User: The target is a PqqD family protein from Paenibacillus.

Target sequence: MKIARSEETATTSLSEECIVLDINNGEYFGLEGALMELWLELETGTREFDQILSKWKSEFDQSEAELTDILQNAIQELWAKNLVKVDAS

Starting nanobody: EVQLVESGGGLVQPGRSLTLSCAASGFTDGINAMGWYRQAPGKQRELVAAIYDEDAYYADSVKGRFTISRDNAKNSIYLQMNSLRPEDTALYYCAAFVMSESVLYWGQGTQVTVSS

Structure prediction before any mutation:
């Protein structure tokens, strides 16, 4: 599974959240916690699910099963908000 | 095997209404997110509406006119399209996120044509 940011977004980073503007819709989203962590992973381009999970396993104390659920839910939420594309090249 | 089946498309006059349906079958796990996309000739596929958990999200161009709803018992979503305009003419696709397979599934699409 490949995940990338949707085109035409702007990001303002604060200490514990990102504010993301969807330029085409003119909507703002506040991203915190796992949503912010996922968003920041995509800053440099498309990422594989397993690459993100592997990095999170090294950074956080939670189990692999817990991190998998967290990452899956974060991807679905950002997808529904139209902030990410899934299986993008 | 996983299947998404859209229905309810057709030819309608401007200002009329249509309801699209999408039934999901062959899934063994719960589906957390589903949505509707559309593609007009010569344009990229764009999001129309999506549901994640109990929250709905809409493209700005359809807010106030379209309503997405979900029947969790049937793994189905609906798109109520009111006040249809010629620019709503497109092939409408159902999409569903199946996390156990790490896959976004697409239906074959249903055509909506708004013309006088």
């Amino acid at each position: 599974m490949k995940i990338a940011r949707s085109e035409e977004t702007a990001t303002t980073s604060l200490s514990e959240e990102c504010i993301v503007l969807d330029i085409n819709n003119g909507e703002y989203f506040g991203l915190e916690g796992a949503l912010m962590e996922l968003w920041l992973e995509l800053e440099t381009g498309t990422r594989e699910f397993d690459q993100i999970l592997s990095k999170w396993k090294s950074e956080f104390d939670q189990s692999e099963a817990e991190l998998t659920d967290i990452l899956q839910n974060a991807i679905q939420e950002l997808w529904a908000k139209n902030l990410v594309k899934v299986d993008a090249s | 095997e996983v299947q998404l089946v859209e229905s309810g498309g057709g030819l309608v006059q401007p200002g009329r209404s249509l309801t699209l349906s999408c039934a999901a079958s062959g899934f063994t796990d719960g589906i957390n997110a589903m949505g509707w996309y559309r593609q007009a000739p010569g344009k990229q596929r764009e999001l129309v509406a999506a549901i994640y958990d109990e929250d709905a999200y809409y493209a700005d161009s359809v807010k106030g006119r379209f309503t997405i709803s979900r029947d969790n018992a049937k793994n189905s979503i609906y798109l109520q399209m009111n006040s249809l305009r010629p620019e709503d003419t497109a092939l409408y696709y159902c999409a569903a996120f199946v996390m156990s397979e790490s896959v976004l599934y697409w239906g074959q699409g249903t055509q909506v044509t708004v013309s006088s």

Expert: All structures and binding effects here are computed predictions, untested by experiment.

User: Numbering each chain sequentially, what does p.Tyr57Arg do in the binder's CDR2?

Expert: Predicted affinity is far lower. Binder Tyr57 rests against target Ala80 and Lys81 and hydrogen-bonds to that lysine, whereas the arginine variant has no reliable binding pose. Trading a ring for a positive charge beside a lysine is plausibly unfavorable. The starting design remains the reference, the best design so far.

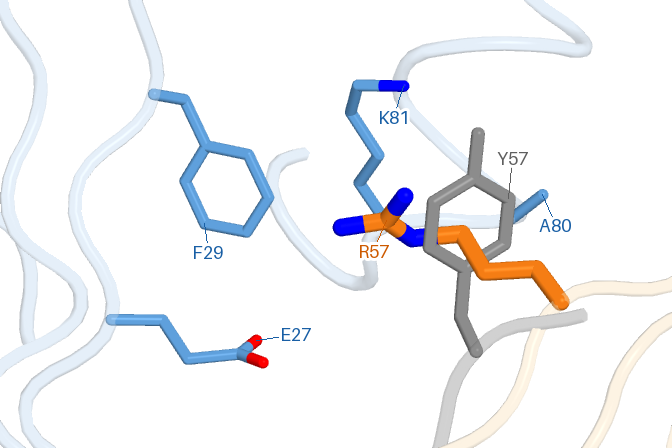
The p.Tyr57Arg site, with the old side chain gray, the new one orange, and target Glu27, Phe29, Ala80 and Lys81 blue. Here and below, any dashes link polar atoms that lie close in one sampled model; only those that persist from model to model count as bonds in the text.

User: What about p.Ala59Lys, also in CDR2?

Expert: Predicted affinity decreases sharply. Binder Ala59 only grazes target Asn25, and with lysine the complex cannot be modeled confidently. A long, charged side chain may fit poorly here, though so faint a contact explains little.

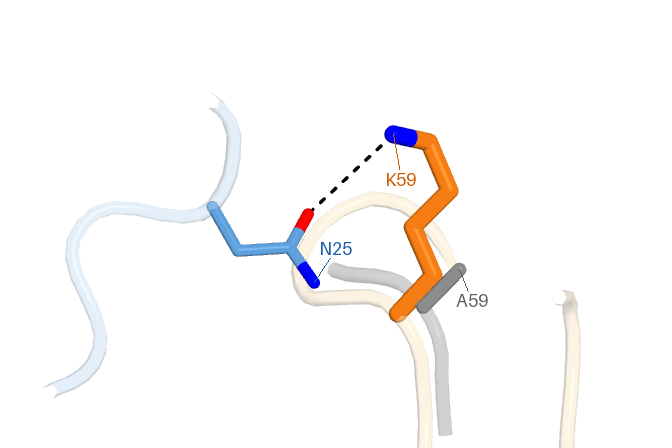
The p.Ala59Lys substitution beside target Asn25.

User: And p.Leu104Phe in CDR3?

Expert: This step gives much lower predicted affinity. Binder Leu104 lies against target Trp79, but the phenylalanine variant finds no dependable placement. Both side chains are hydrophobic, so the ring's size or shape is the likelier problem.

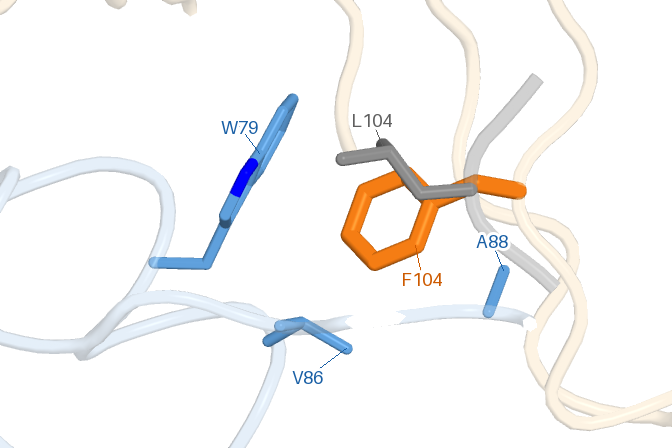
The p.Leu104Phe substitution with target Trp79, Val86 and Ala88.

User: How does p.Tyr58Ser in CDR2 fare?

Expert: Predicted affinity is about the same, and the reference stays. Binder Tyr58 brushes target Asn25 and Glu27, and serine still brushes Asn25. Some contacts elsewhere come and go, but this ring appears to contribute little.

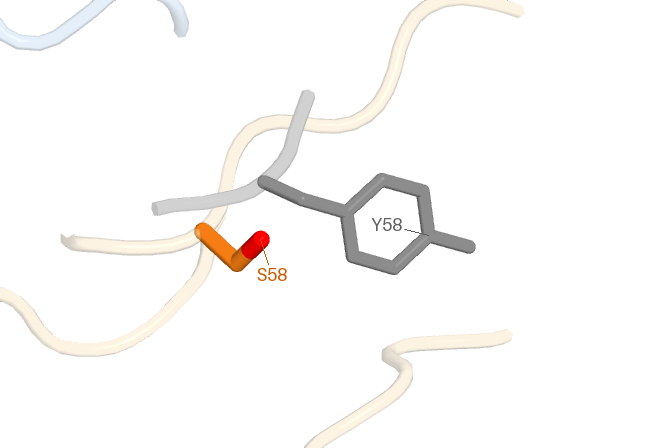
A close-up of p.Tyr58Ser, with no target residue near enough to draw.

User: What happens with p.Met34Trp in CDR1?

Expert: Predicted affinity increases, and this variant becomes the reference. Methionine and tryptophan both make only marginal contact with target Trp79, and the backbone of binder Ala33 loses its hydrogen bond to target Gln76. The contacts do not explain the gain.

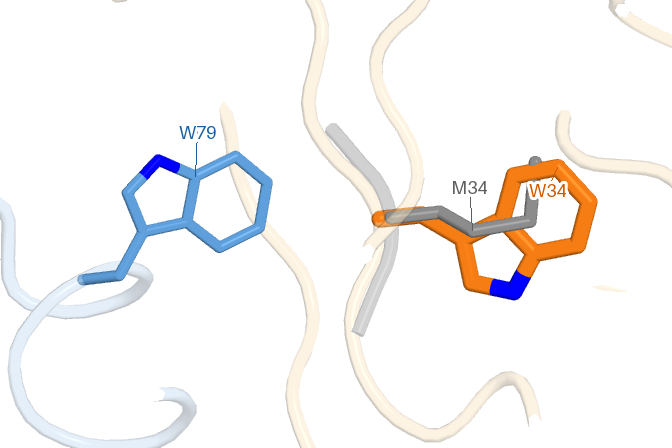
The p.Met34Trp substitution near target Trp79.

User: What does p.Tyr52Thr do in CDR2?

Expert: It makes predicted affinity far lower. Binder Tyr52 lies along Gln76 and Glu77 on a target helix, and with threonine no trustworthy pose emerges. A short side chain probably cannot cover the surface that the ring does.

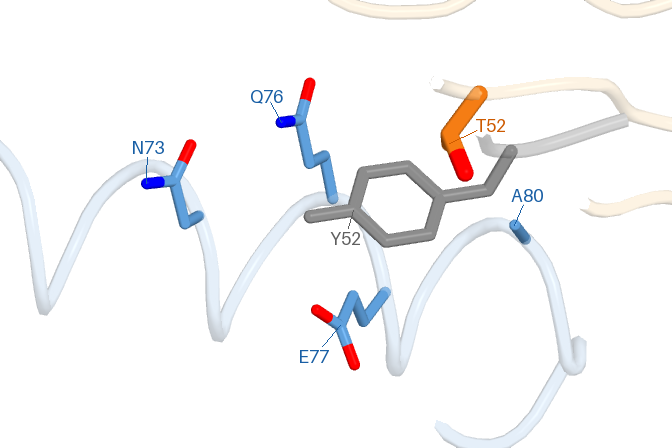
The p.Tyr52Thr substitution with target Asn73, Gln76, Glu77 and Ala80.

User: And p.Phe97Leu in CDR3?

Expert: Predicted affinity is higher, so Leu97 joins Trp34 in the reference. Binder Phe97 contacts target Met1, Ile75, Gln76 and Val86. Leucine keeps Gln76 and Val86, gives up the others and reaches Trp79. Meanwhile, binder Met99 picks up target Ile75, and binder Ser102 meets target Met1. The smaller hydrophobic side chain may let the loop settle more snugly, with its neighbors covering what the ring leaves behind.

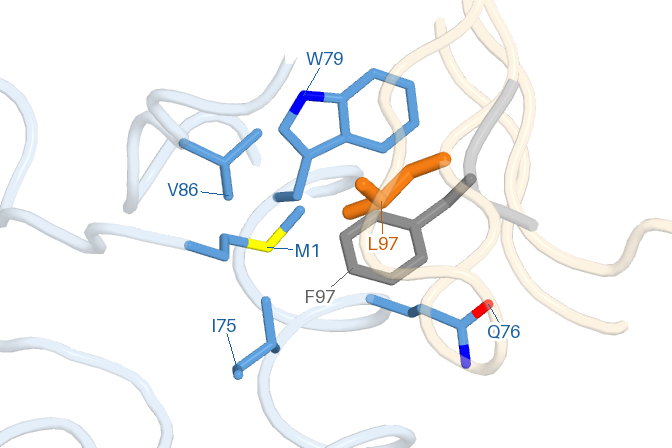
The p.Phe97Leu substitution among target Met1, Ile75, Gln76, Trp79 and Val86.

User: What comes of p.Asp53Arg in CDR2?

Expert: Predicted affinity increases, and Arg53 is carried into the reference. Binder Asp53 has no consistent contact with the target, while arginine just reaches target Asn73. Reversing the charge might suit a helix bearing the acidic Glu77, but no salt bridge appears, so the cause is uncertain.

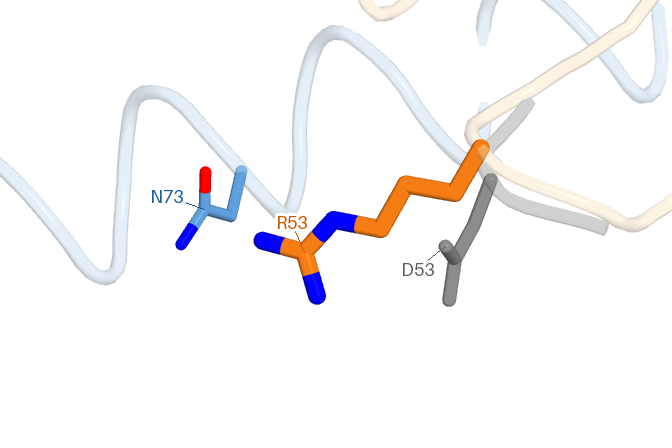
The p.Asp53Arg substitution near target Asn73.

User: How about p.Tyr52Asn?

Expert: Predicted affinity decreases greatly. Asparagine hydrogen-bonds to target Gln76 and touches Ala80, replacing the tyrosine's packing against Gln76 and Glu77. Nearby, binder Tyr57 shifts from target Phe29 and Ala80 to Asn82, and binder Asn32 replaces Ala33 against target Gln76. As with threonine, a small polar group seems a poor replacement for the broad ring, even with a new hydrogen bond.

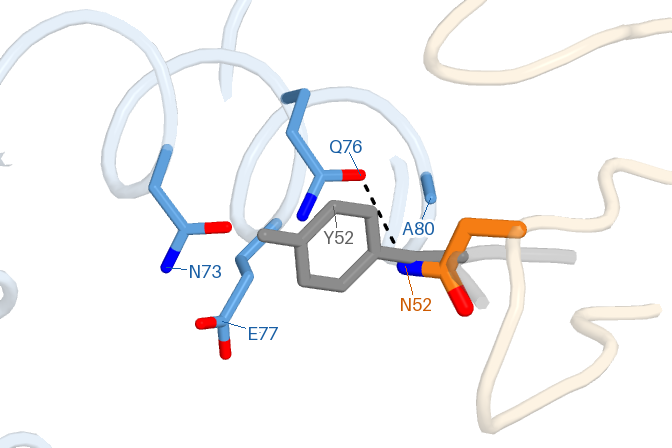
The p.Tyr52Asn substitution with target Asn73, Gln76, Glu77 and Ala80.

User: What does p.Met99Leu do in CDR3?

Expert: Predicted affinity is much lower. Binder Met99 nestles among target Met1, Phe49, Gln72, Ile75 and Gln76, whereas the leucine variant cannot be placed with confidence. Leucine is also hydrophobic, which suggests that its particular shape fits this patch badly.

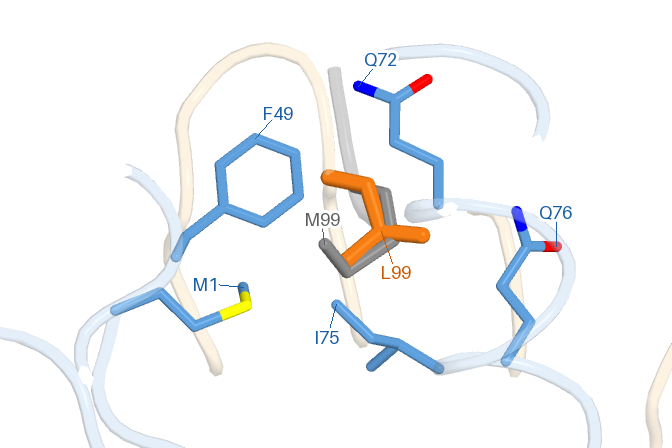
The p.Met99Leu substitution among target Met1, Phe49, Gln72, Ile75 and Gln76.

User: And p.Leu104Phe on the current reference?

Expert: Again, predicted affinity is far lower. Binder Leu104 now contacts target Trp79 and Val86, and phenylalanine retains only Trp79. Binder Tyr57 trades its packing on target Phe29 and Ala80 and its hydrogen bond to Lys81 for contact with Asn82, while binder Asp55 approaches the like-charged target Glu77. The bulkier ring may push the whole binder out of position.

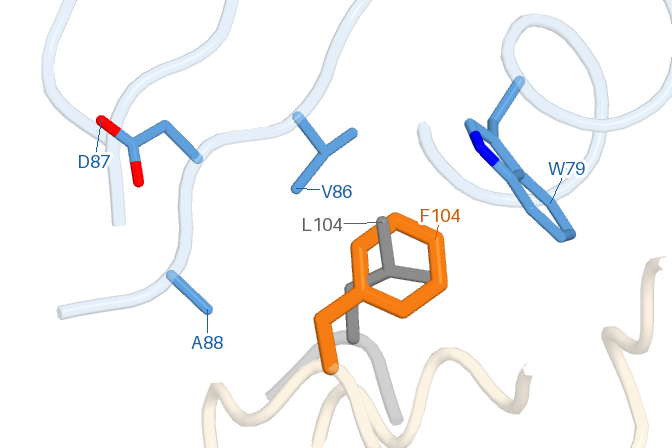
The p.Leu104Phe substitution with target Trp79, Val86, Asp87 and Ala88.

User: What is the effect of p.Gly35Ser in CDR1?

Expert: The step brings a large decrease in predicted affinity. Binder Gly35 lightly touches target Trp79, and serine leaves the binding pose uncertain. There may be no room for even a small side chain here.

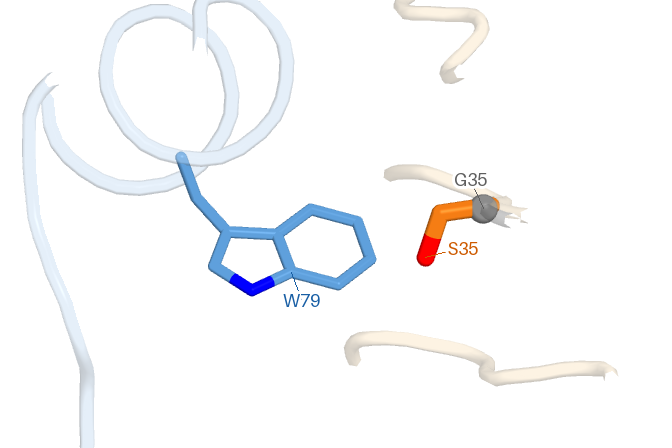
The p.Gly35Ser variant laid onto the earlier design's pose, beside target Trp79.

User: How does p.Met99Val compare?

Expert: Predicted affinity is essentially unchanged, so the reference keeps methionine. Valine contacts the same target residues, Met1, Phe49, Gln72, Ile75 and Gln76, and adds a backbone hydrogen bond to Gln76. Methionine's length thus seems unnecessary, and branching alone cannot explain the leucine result. Where the side chain branches may matter more.

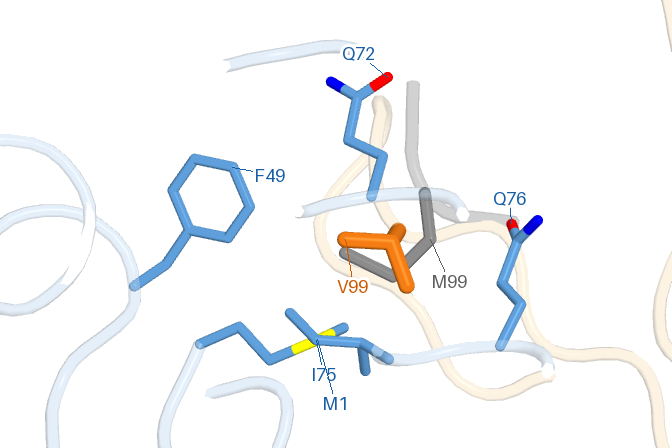
The p.Met99Val substitution among target Met1, Phe49, Gln72, Ile75 and Gln76.

User: What about p.Ile51Trp in CDR2?

Expert: Predicted affinity is lower. Binder Ile51 skims target Ala80, while tryptophan makes no lasting contact. Binder Tyr52 gains a hydrogen bond to the backbone of target Asn73, but binder Tyr57 loses its packing on target Phe29 and its hydrogen bond to Lys81. The backbone bond from binder Tyr58 to target Asn25 also goes. The added bulk probably disturbs the loop.

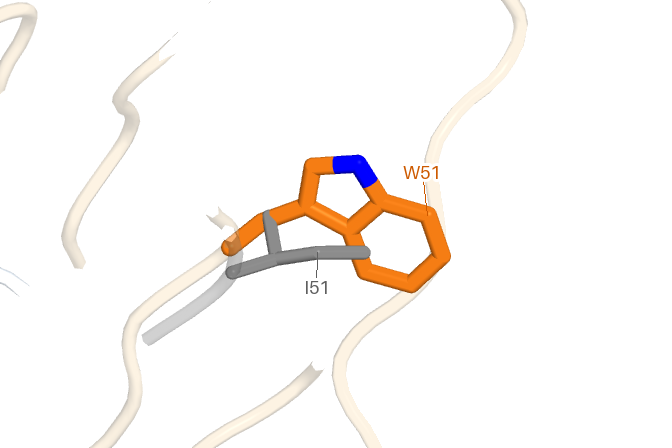
A close-up of p.Ile51Trp, with no target residue within drawing range.

User: And p.Tyr52Pro?

Expert: Predicted affinity decreases steeply. Tyrosine covers target Gln76 and Glu77, but proline yields no credible complex. Proline may strain the loop, although the threonine and asparagine results point to the missing aromatic ring as a shared cause.

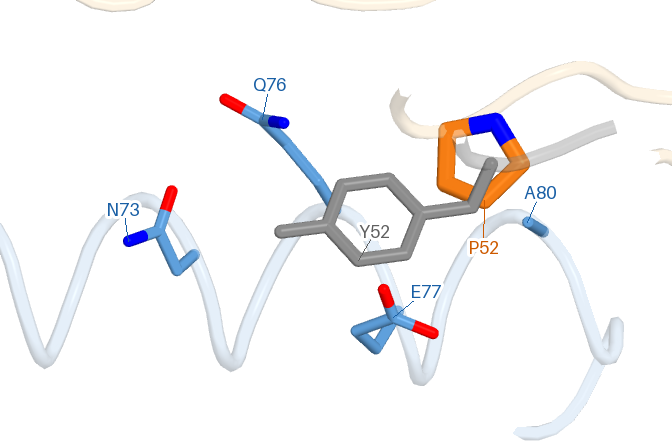
The p.Tyr52Pro substitution with target Asn73, Gln76, Glu77 and Ala80.

User: What does p.Asn32Gln do in CDR1?

Expert: It leaves predicted affinity about level and is not kept. In this reference, binder Asn32 only grazes target Gln76, and glutamine does likewise. Lengthening the amide side chain appears to add nothing.

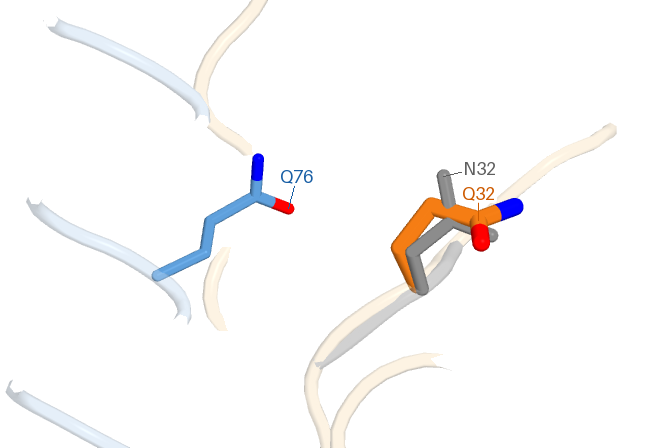
The p.Asn32Gln substitution beside target Gln76.

User: How does p.Ser102Met in CDR3 turn out?

Expert: Predicted affinity holds roughly steady, and serine stays. Binder Ser102 sits against target Met1, and methionine also reaches target Phe49. Extra hydrophobic contact does not always bring a predicted benefit, perhaps because fixing a flexible side chain in place has a cost.

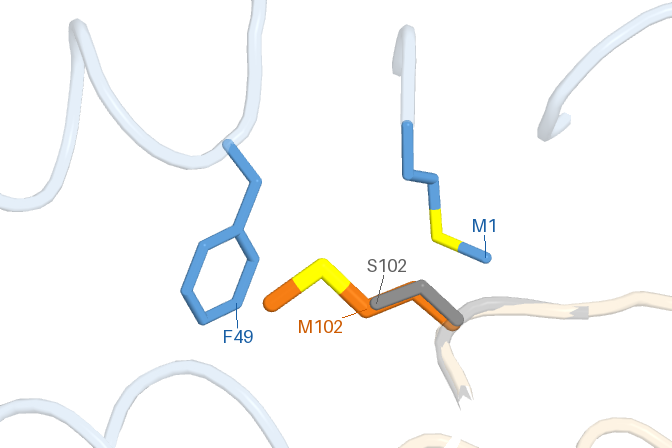
The p.Ser102Met substitution with target Met1 and Phe49.

User: What happens with p.Tyr57Glu?

Expert: Predicted affinity decreases. Glutamate keeps the tyrosine's packing against target Phe29 and Lys81 but loses Ala80 and the hydrogen bond to Lys81. It also lies near target Glu27, while binder Asp55 nears target Glu77, so repulsion probably contributes. Binder Tyr58 and Asp60 lose their backbone hydrogen bonds to target Asn25 as well.

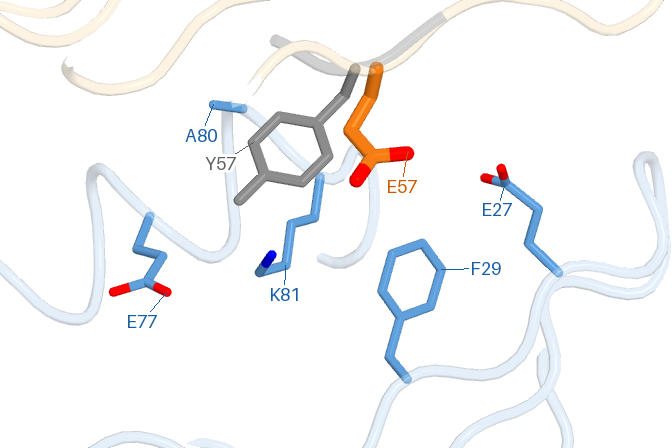
The p.Tyr57Glu substitution with target Glu27, Phe29, Glu77, Ala80 and Lys81.

User: And p.Tyr57Lys?

Expert: Predicted affinity is far lower. Tyrosine engages target Phe29, Ala80 and Lys81, whereas lysine, like arginine, gives no reliable pose. With both Glu27 and Lys81 of the target nearby, either charge may meet a repelling neighbor, while a neutral ring can pack and hydrogen-bond.

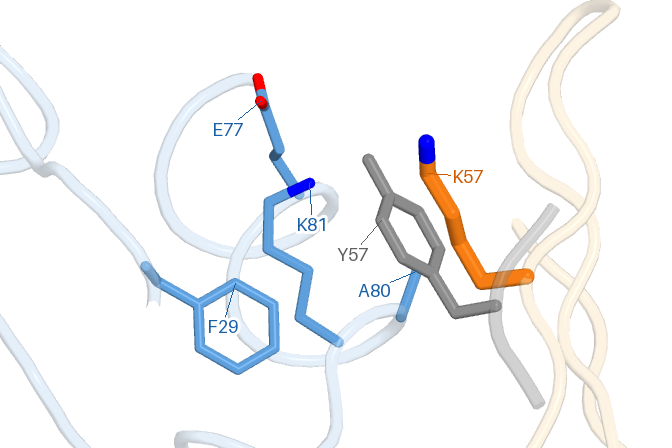
The p.Tyr57Lys substitution with target Phe29, Glu77, Ala80 and Lys81.

User: Which design ranks best overall?

Expert: It is p.Met34Trp + p.Asp53Arg + p.Phe97Leu, with a confidently modeled interface and far higher predicted affinity than the start.

Its sequence: EVQLVESGGGLVQPGRSLTLSCAASGFTDGINAWGWYRQAPGKQRELVAAIYREDAYYADSVKGRFTISRDNAKNSIYLQMNSLRPEDTALYYCAALVMSESVLYWGQGTQVTVSS

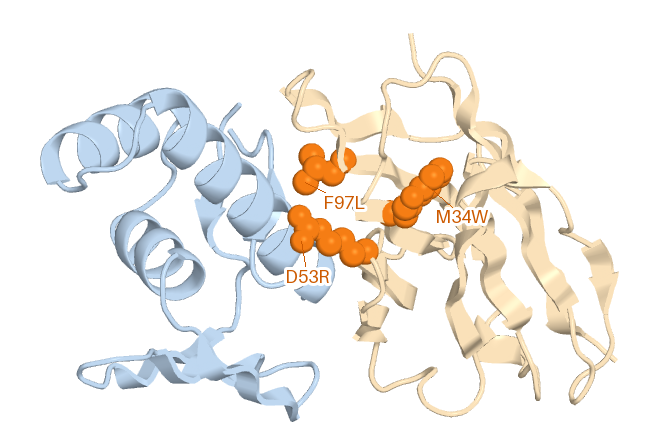
The whole final complex, with the target pale blue, the binder pale orange and the side chains that differ from the start as orange spheres.

User: What does this target want from a binder?

Expert: The predictions favor close packing along the target helix from Gln72 to Lys81. Target Trp79 is surrounded by binder Ala33, Tyr37, Ala95, Leu97 and Leu104. Leucine is preferred to phenylalanine at both 97 and 104, and glycine to serine at nearby 35. Binder position 99 fills the patch around target Phe49 and Ile75, accepting methionine or valine but not leucine.

In CDR2, the predictions favor tyrosine at 52, over target Gln76 and Glu77, and at 57, against target Phe29, Ala80 and Lys81. Polar contacts complete the modeled interface: backbone hydrogen bonds from binder Tyr58 and Asp60 to target Asn25, and a salt bridge from binder Lys63 to target Glu27.

Binder Trp34 and Arg53 are favored despite little direct contact, while positions 32, 58 and 102 tolerate the substitutions tried. The predictions argue against small replacements at binder position 52, either charge at 57, lysine at 59 and tryptophan at 51.